A nanobody against a DUF1488 domain-containing protein

The nanobody covers a patch of the DUF1488 domain-containing protein formed by a tryptophan-bearing loop and the helices beside it, where aromatic and charged side chains lie close together.

Target sequence: MEALDFEPRVLANRRGVAFALAHANSTVQCVITLTTLQTHFWLDPQASDTQVLKTFRDGYGRIRAIAERKMLAHPAAKLELTPDDFARP

Starting nanobody: EVQLVESGGGLVQPGGSLTLSCAASGFTISGYLMAWYRQAPGKKRELVAGINTSGFTKYMDSVKGRFTISRDNAKNSVYLQMNSLRAEDTAVYYCAAIDLQYYSGGDEADYWGQGTLVTVSS

A model of the two together, with the target as the first chain:
């Protein structure tokens, strides 16, 4: 598992988890919403920040794969992952 | 070699109780979402209960309040306590280990047990 310059962190407003993704020769700033983690990754709605990060790390492989797919379809320096991004094949 | 081995199934009368156990070998359950699924004849396999790596549980609506899933990472085992059993709970029950990196919902899992039969009948 390769994380670039930033450790994942829970956003101050708890909207999601911020992380960074290496793509081509640059870094993409990503957020996955807490709703996404609750819907698709079994996150406890009452989870602490520590538990949120554990859930993120447990699911990181799929999160990265979906983020990479979304970025290829819609290139941008910033990316947000929402429940619709994980809903189906 | 990875194995999940269920035990504890059997014949029980309506209103009775059973405890299912699932012992894992060849891997450590601590990193997995562990779940029980069931399949009745002629029906699709369905998620009954799940427990994530931090102990958060979810249950299908029809078993909520009657079934309790638990995990013991030190014993590498998962349990399903089934109380107030009903005829509609009759099914083969499967233990499953799910790596959240690949989970997309439904009945997908990385490892499955062989199943243990629960029959609720008078």
């Amino acid at each position: 598992m390769e994380a670039l310059d930033f450790e994942p962190r829970v956003l101050a407003n708890r909207r999601g988890v911020a992380f960074a993704l290496a793509h081509a020769n640059s870094t993409v700033q990503c957020v996955i919403t807490l709703t996404t983690l609750q819907t698709h990754f079994w996150l406890d709605p009452q989870a602490s920040d520590t538990q949120v990060l554990k859930t993120f790390r447990d699911g990181y492989g799929r999160i990265r794969a979906i983020a990479e797919r979304k970025m290829l379809a819609h290139p941008a320096a910033k990316l947000e992952l929402t429940p619709d991004d994980f809903a189906r094949p | 070699e990875v194995q999940l081995v269920e035990s504890g199934g059997g014949l029980v009368q309506p209103g009775g109780s059973l405890t299912l156990s699932c012992a894992a070998s060849g891997f450590t359950i601590s990193g997995y979402l562990m779940a029980w699924y069931r399949q009745a004849p002629g029906k699709k396999r369905e998620l009954v209960a799940g427990i994530n790596t931090s102990g958060f549980t979810k249950y299908m609506d029809s078993v909520k309040g009657r079934f309790t899933i638990s995990r013991d990472n030190a014993k590498n085992s998962v349990y399903l306590q089934m109380n107030s059993l009903r005829a509609e709970d009759t099914a083969v029950y499967y233990c499953a280990a799910i790596d959240l990196q690949y989970y997309s919902g439904g009945d997908e899992a990385d490892y499955w047990g062989q199943g243990t039969l629960v029959t609720v009948s008078s």

All structures and outcomes here come from computational prediction, and nothing has been measured in a lab. Residues are numbered sequentially along each chain, with no antibody numbering scheme.

At the start, binder L33, L47, F56 and K58 gather around target W42, whose backbone forms a hydrogen bond with binder N52. Binder T53 hydrogen-bonds to target K54 and D58, while CDR3 reaches target F41 and the helix from D58 to R62. Each design makes one edit to the parent, meaning the best design so far, and is compared with it.

Design 1. F56M, in CDR2, improves the modelled interface greatly. The phenylalanine lies along target W42 to P45, whereas methionine meets target L43, D44 and Q51. The pose shifts: binder A35 and I98 now rest against target W42, and binder N52 bonds to the backbone of target F41. Binder Q101 leaves target G59, and binder Y103 loses its backbone bond to target R62. A slimmer, flexible side chain may let the nanobody settle more closely around the tryptophan. F56M is carried forward.

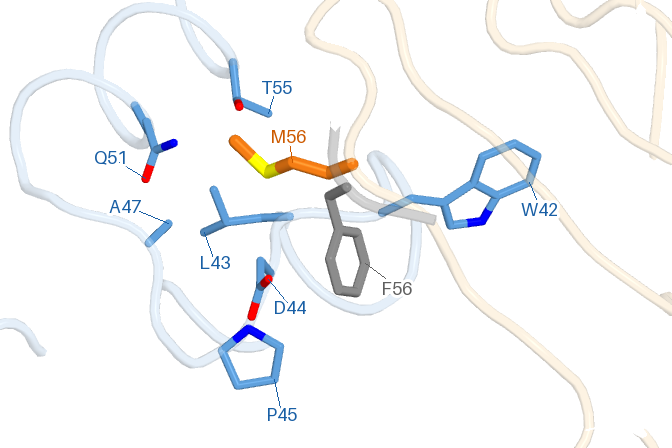
F56M, with the old side chain in gray, the new one in orange and target residues, including W42, L43, D44 and Q51, in blue. Each close-up shows one of several predicted models, with close polar atoms joined by dashes; the text goes by what most predictions agree on, which may be fewer bonds.

Design 2. E108Y, in CDR3, is predicted to diminish binding sharply. The parent's glutamate forms a salt bridge with target R88, and with tyrosine the nanobody cannot be placed reliably. Losing the charge pair is a plausible cause, though the ring's bulk may also matter.

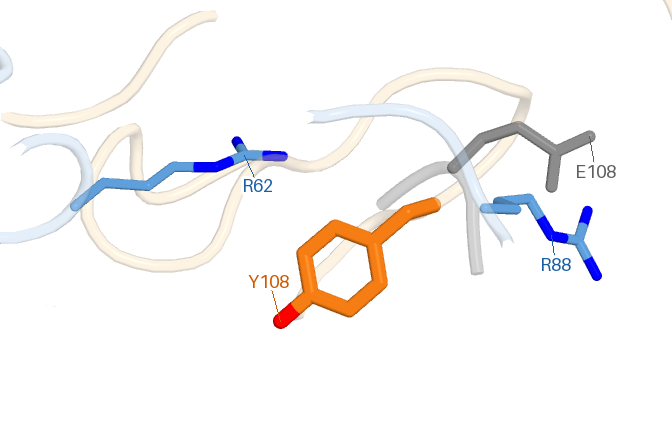
E108Y laid onto the parent's pose, with target R62 and R88.

Design 3. With Y103F, in CDR3, the modelled interface improves. Both rings lie against target R62, I66 and R69. Removing the hydroxyl gives up a hydrogen bond to the backbone of target A87, while binder S54 gains one to target K54. The ring seems to be the useful part, suiting the isoleucine and the hydrocarbon stems of the arginines. The parent becomes F56M/Y103F.

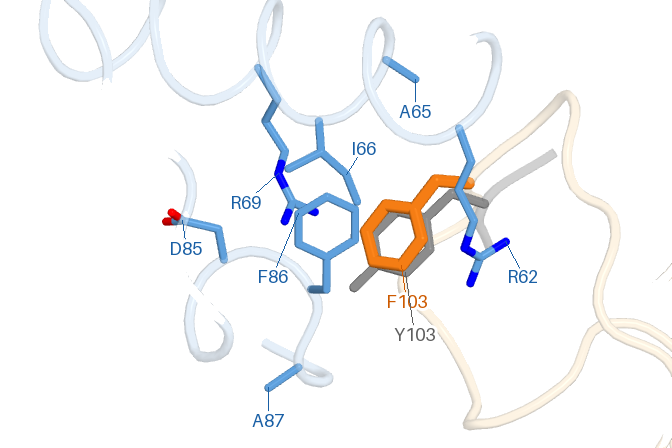
Y103F among target residues including R62, I66, R69 and A87.

Design 4. E108Y, now made on the F56M/Y103F parent, again makes the modelled interface deteriorate severely. The salt bridge to target R88 is removed, and no dependable binding pose emerges. The same result on two parents suggests that the glutamate matters whichever ring occupies binder position 103.

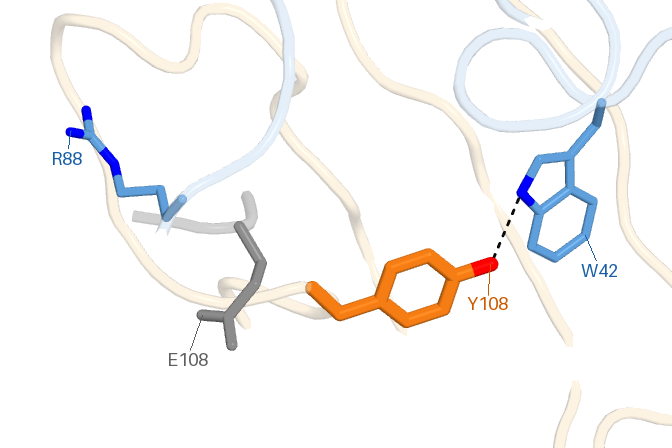
E108Y with target W42 and R88.

Design 5. Y102D, in CDR3, is expected to diminish binding greatly. The tyrosine's backbone hydrogen-bonds to target R62, which the aspartate only grazes. Binder D107 gains a backbone bond to target R88, and binder S54 loses its bond to target K54. An acid near an arginine does not guarantee a salt bridge, and here it may disturb the loop's shape.

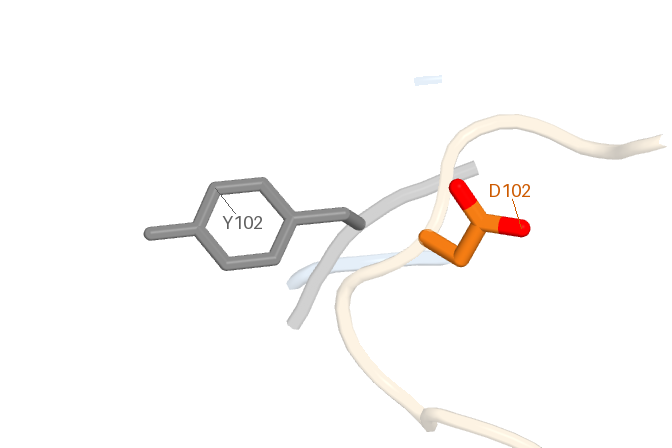
Y102D, with no target residue close enough to be drawn.

Design 6. The CDR3 edit I98W makes the modelled interface deteriorate. Either side chain rests against target W42, but in the variant, binder framework residue L47 no longer does. A new hydrogen bond from binder Q101 to the backbone of target D58 does not compensate. The larger ring probably crowds the group surrounding the target tryptophan.

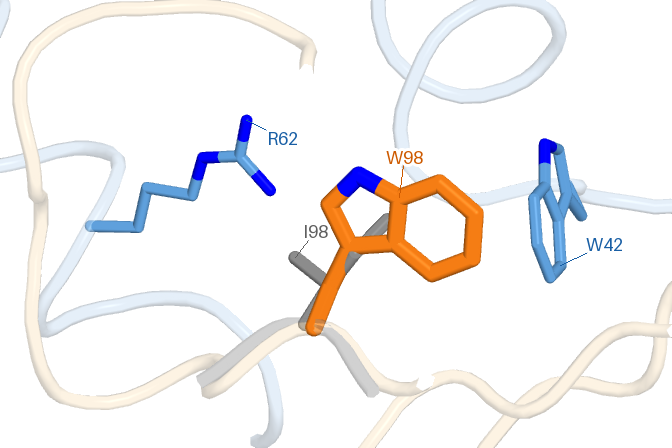
I98W with target W42 and R62.

Design 7. D99E lengthens a CDR3 side chain by one carbon, and predicted binding diminishes steeply. The aspartate bonds to target R62 through its backbone, while glutamate has no lasting contact with the target. The salt bridge from binder D110 to target R62 also goes, as does the bond from binder S54 to target K54. Since the charge is unchanged, aspartate's short reach may be what keeps the loop in shape.

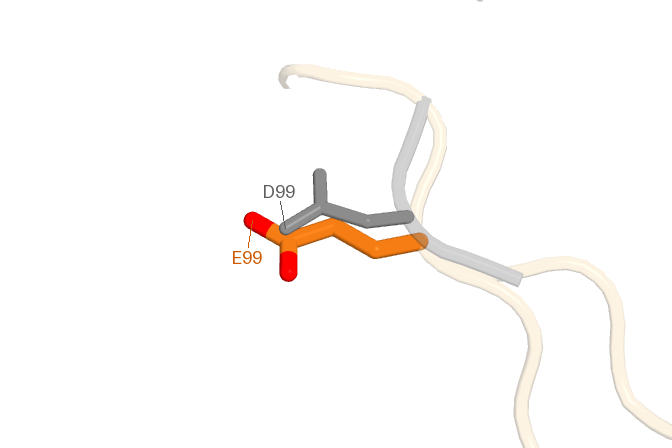
D99E, with no target residue within drawing distance.

Design 8. With L100K, in CDR3, the modelled interface deteriorates badly. Leucine nestles against target F41, D58 and G59, and its backbone bonds to that of target R62. The variant's placement is too uncertain to read contacts from. Putting a charge into a partly buried spot beside an aromatic ring is probably costly.

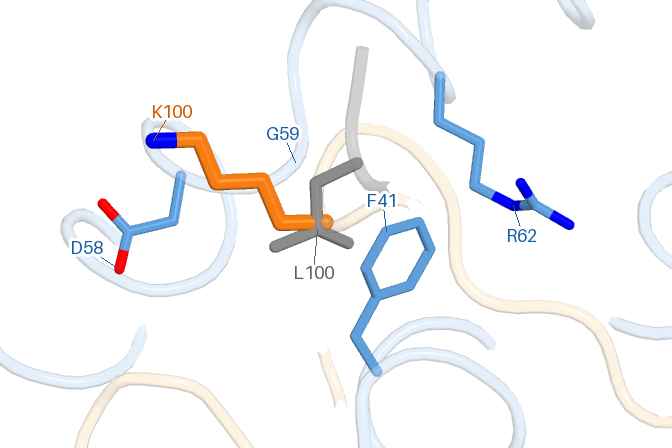
L100K laid onto the parent's pose, with target F41, D58, G59 and R62.

Design 9. Q101N shortens a CDR3 amide and is predicted to diminish binding. Glutamine only brushes target D58, G61 and R62, and asparagine keeps the light contact with G61 and R62. Binder S54 loses its bond to target K54, while the backbone of binder D107 gains one to target R88. These small shifts do not clearly explain the result.

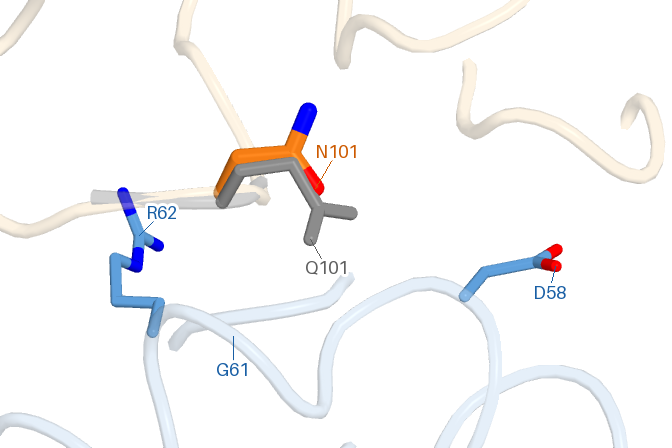
Q101N with target D58, G61 and R62.

Design 10. M34W, in CDR1, leaves the modelled interface essentially unchanged. Both residues have only marginal contact with target W42. Binder L33 picks up target F41 and binder I98 picks up target R62, while the bond from binder S54 to target K54 disappears. Losing that bond is therefore not always harmful. The parent keeps its methionine.

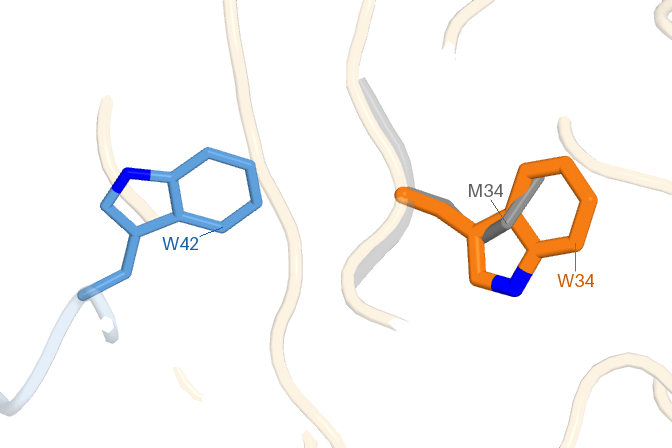
M34W with target W42.

Design 11. D110S, near the end of CDR3, diminishes predicted binding by a wide margin. The aspartate forms a salt bridge with target R62, whereas serine makes no consistent target contact. Binder S54 also parts from target K54. A short, neutral side chain presumably leaves the arginine without a countercharge where CDR3 wraps around it.

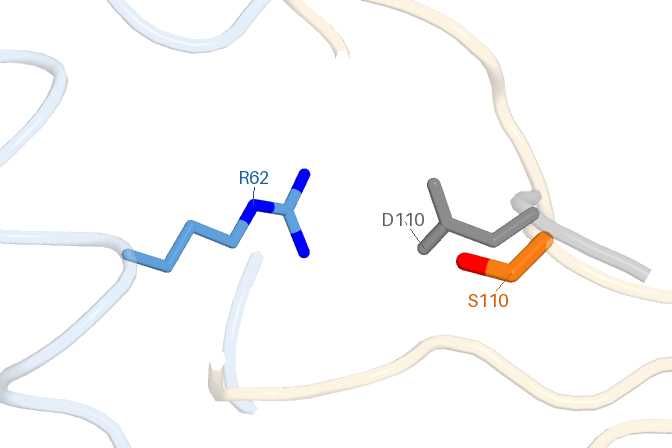
D110S with target R62.

Design 12. Q101E swaps the CDR3 amide for an acid, and the modelled interface deteriorates sharply. Glancing contacts with target G61 and R62 remain, but the one with target D58 goes, along with the bond from binder S54 to target K54. Repulsion from target D58 may contribute, though it cannot explain why neutral asparagine also falls short.

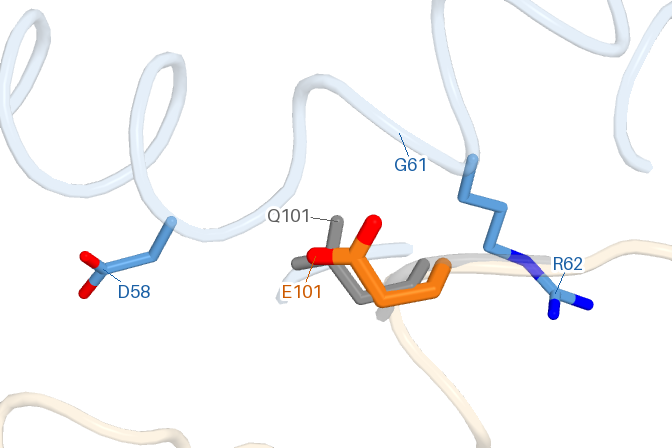
Q101E with target D58, G61 and R62.

Design 13. M56E, in CDR2, is predicted to diminish binding severely. Methionine fits against target L43, D44 and Q51, while the glutamate variant has no trustworthy pose. The side chains are similar in length, so chemistry is the likelier cause: a carboxylate would sit beside a leucine and another acid.

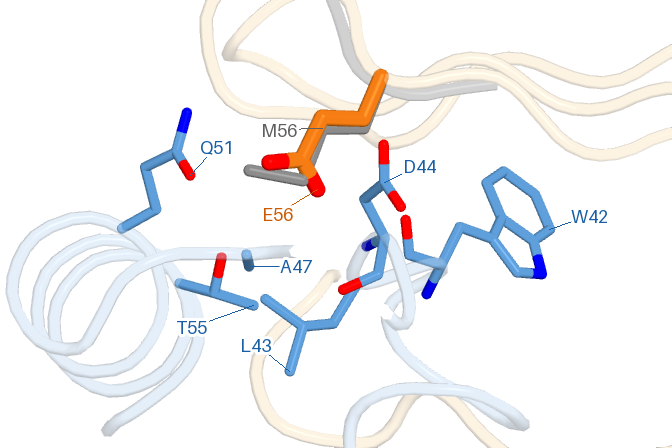
M56E laid onto the parent's pose, with target residues including L43, D44 and Q51.

Design 14. After the CDR2 edit S54H, the modelled interface deteriorates greatly. Serine hydrogen-bonds to target K54, and with histidine the nanobody's position becomes uncertain. Design 10 loses the same bond at no net cost, so a lack of room for the ring seems the better explanation.

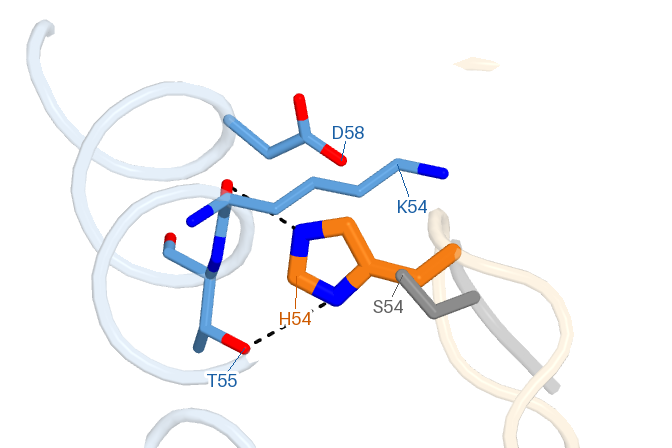
S54H with target K54, T55 and D58.

Design 15. Q101W puts a large aromatic ring in CDR3 and is expected to diminish binding heavily. Glutamine's faint contacts with target D58, G61 and R62 give way to a complex that cannot be modelled with confidence. Shorter, acidic and bulkier replacements all do worse, suggesting tighter limits on size and polarity than those contacts imply.

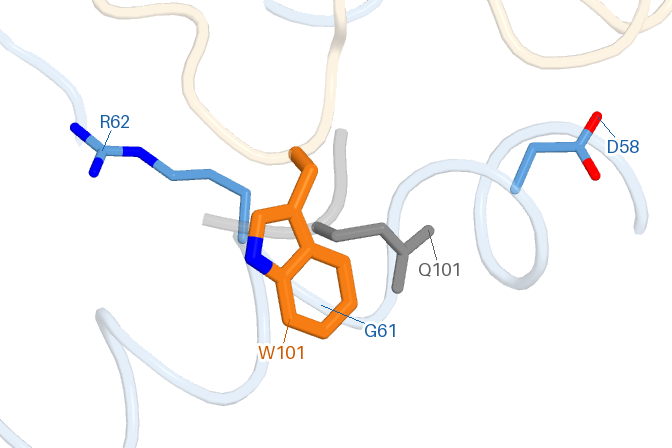
Q101W with target D58, G61 and R62.

Design 16. Y102R, in CDR3, is predicted to boost binding. Arginine keeps the backbone hydrogen bond to target R62 that tyrosine makes and aspartate loses. No new contact appears, so the contacts leave the gain unexplained, although a long side chain may help hold the backbone in position. The parent becomes F56M/Y102R/Y103F.

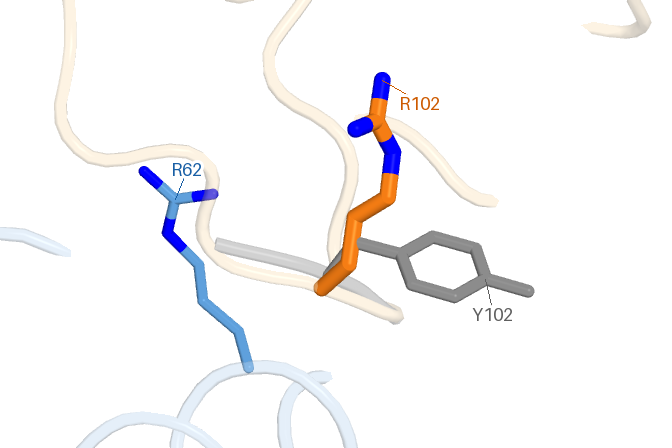
Y102R with target R62.

Design 17. With D110N, in CDR3, the modelled interface deteriorates. Asparagine keeps aspartate's shape but lacks its charge, and no stable contact replaces the salt bridge to target R62. That arginine also loses its bonds to the backbones of binder D99 and R102, and its packing with binder F103. Taken with D110S, this suggests that the negative charge holds the arginine where CDR3 can use it.

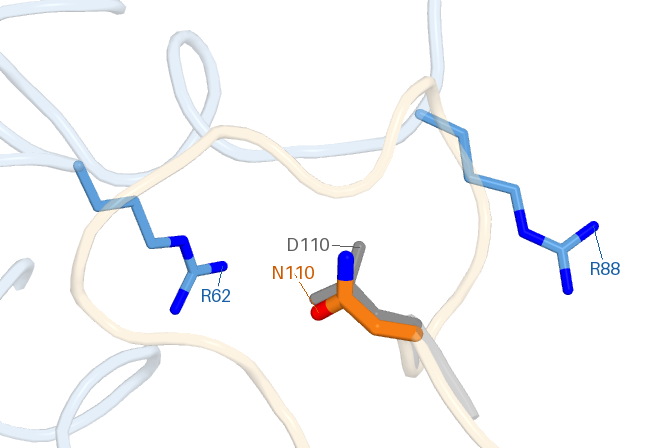
D110N with target R62 and R88.

Design 18. G50W, in CDR2, diminishes predicted binding drastically. Glycine sits just within reach of target W42, and the variant finds no convincing pose. Having no side chain here probably leaves space for the target's tryptophan, which a second ring would compete for.

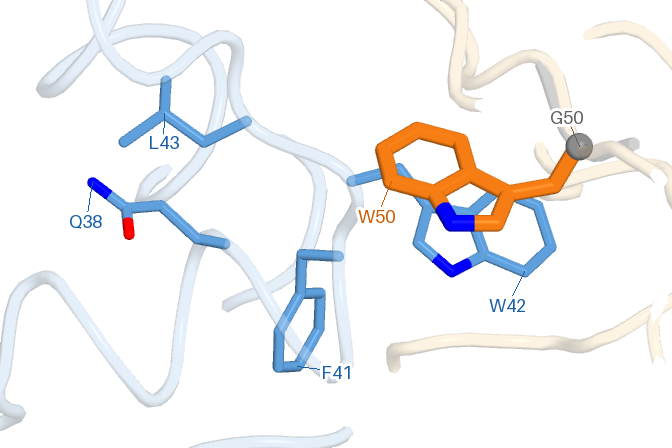
G50W laid onto the parent's pose, with target Q38, F41, W42 and L43.

The best design overall is design 16, F56M/Y102R/Y103F. Its interface is modelled with confidence and is greatly improved over that of the starting nanobody.

Final sequence: EVQLVESGGGLVQPGGSLTLSCAASGFTISGYLMAWYRQAPGKKRELVAGINTSGMTKYMDSVKGRFTISRDNAKNSVYLQMNSLRAEDTAVYYCAAIDLQRFSGGDEADYWGQGTLVTVSS

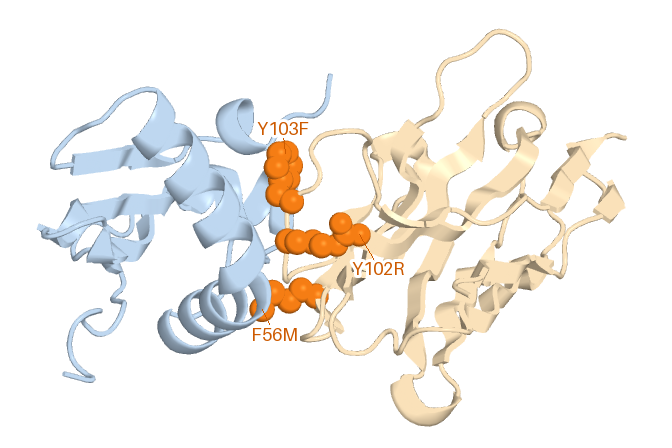
The whole final complex, with the target in pale blue, the binder in pale orange and the side chains of F56M/Y102R/Y103F as orange spheres.

The predictions favor a binder built around target W42 and R62. Binder L33, A35, L47, K58 and I98 surround the tryptophan, and binder N52 holds the backbone of target F41 and W42. This region appears to need room: on the binder, glycine at 50 and isoleucine at 98 do better than tryptophan, and serine at nearby 54 does better than histidine. At binder position 56, flexible, uncharged methionine is preferred to both phenylalanine and glutamate.

Around target R62, the predictions favor a CDR3 that offers backbone hydrogen bonds from positions 99, 100 and 102 and a salt bridge from D110. The preferred binder side chains are short, acidic aspartate at 99, hydrophobic leucine at 100, neutral glutamine at 101, arginine at 102 and a plain phenyl ring at 103. Binder E108, which pairs with target R88 in earlier parents, is also worth keeping. The edits to avoid are those that crowd target W42 or, on the binder, remove the acid at 108 or 110, add a charge at the packing positions 56 or 100, or put an acid at 101 or 102. Even conservative swaps at binder positions 99 and 101 diminish predicted binding.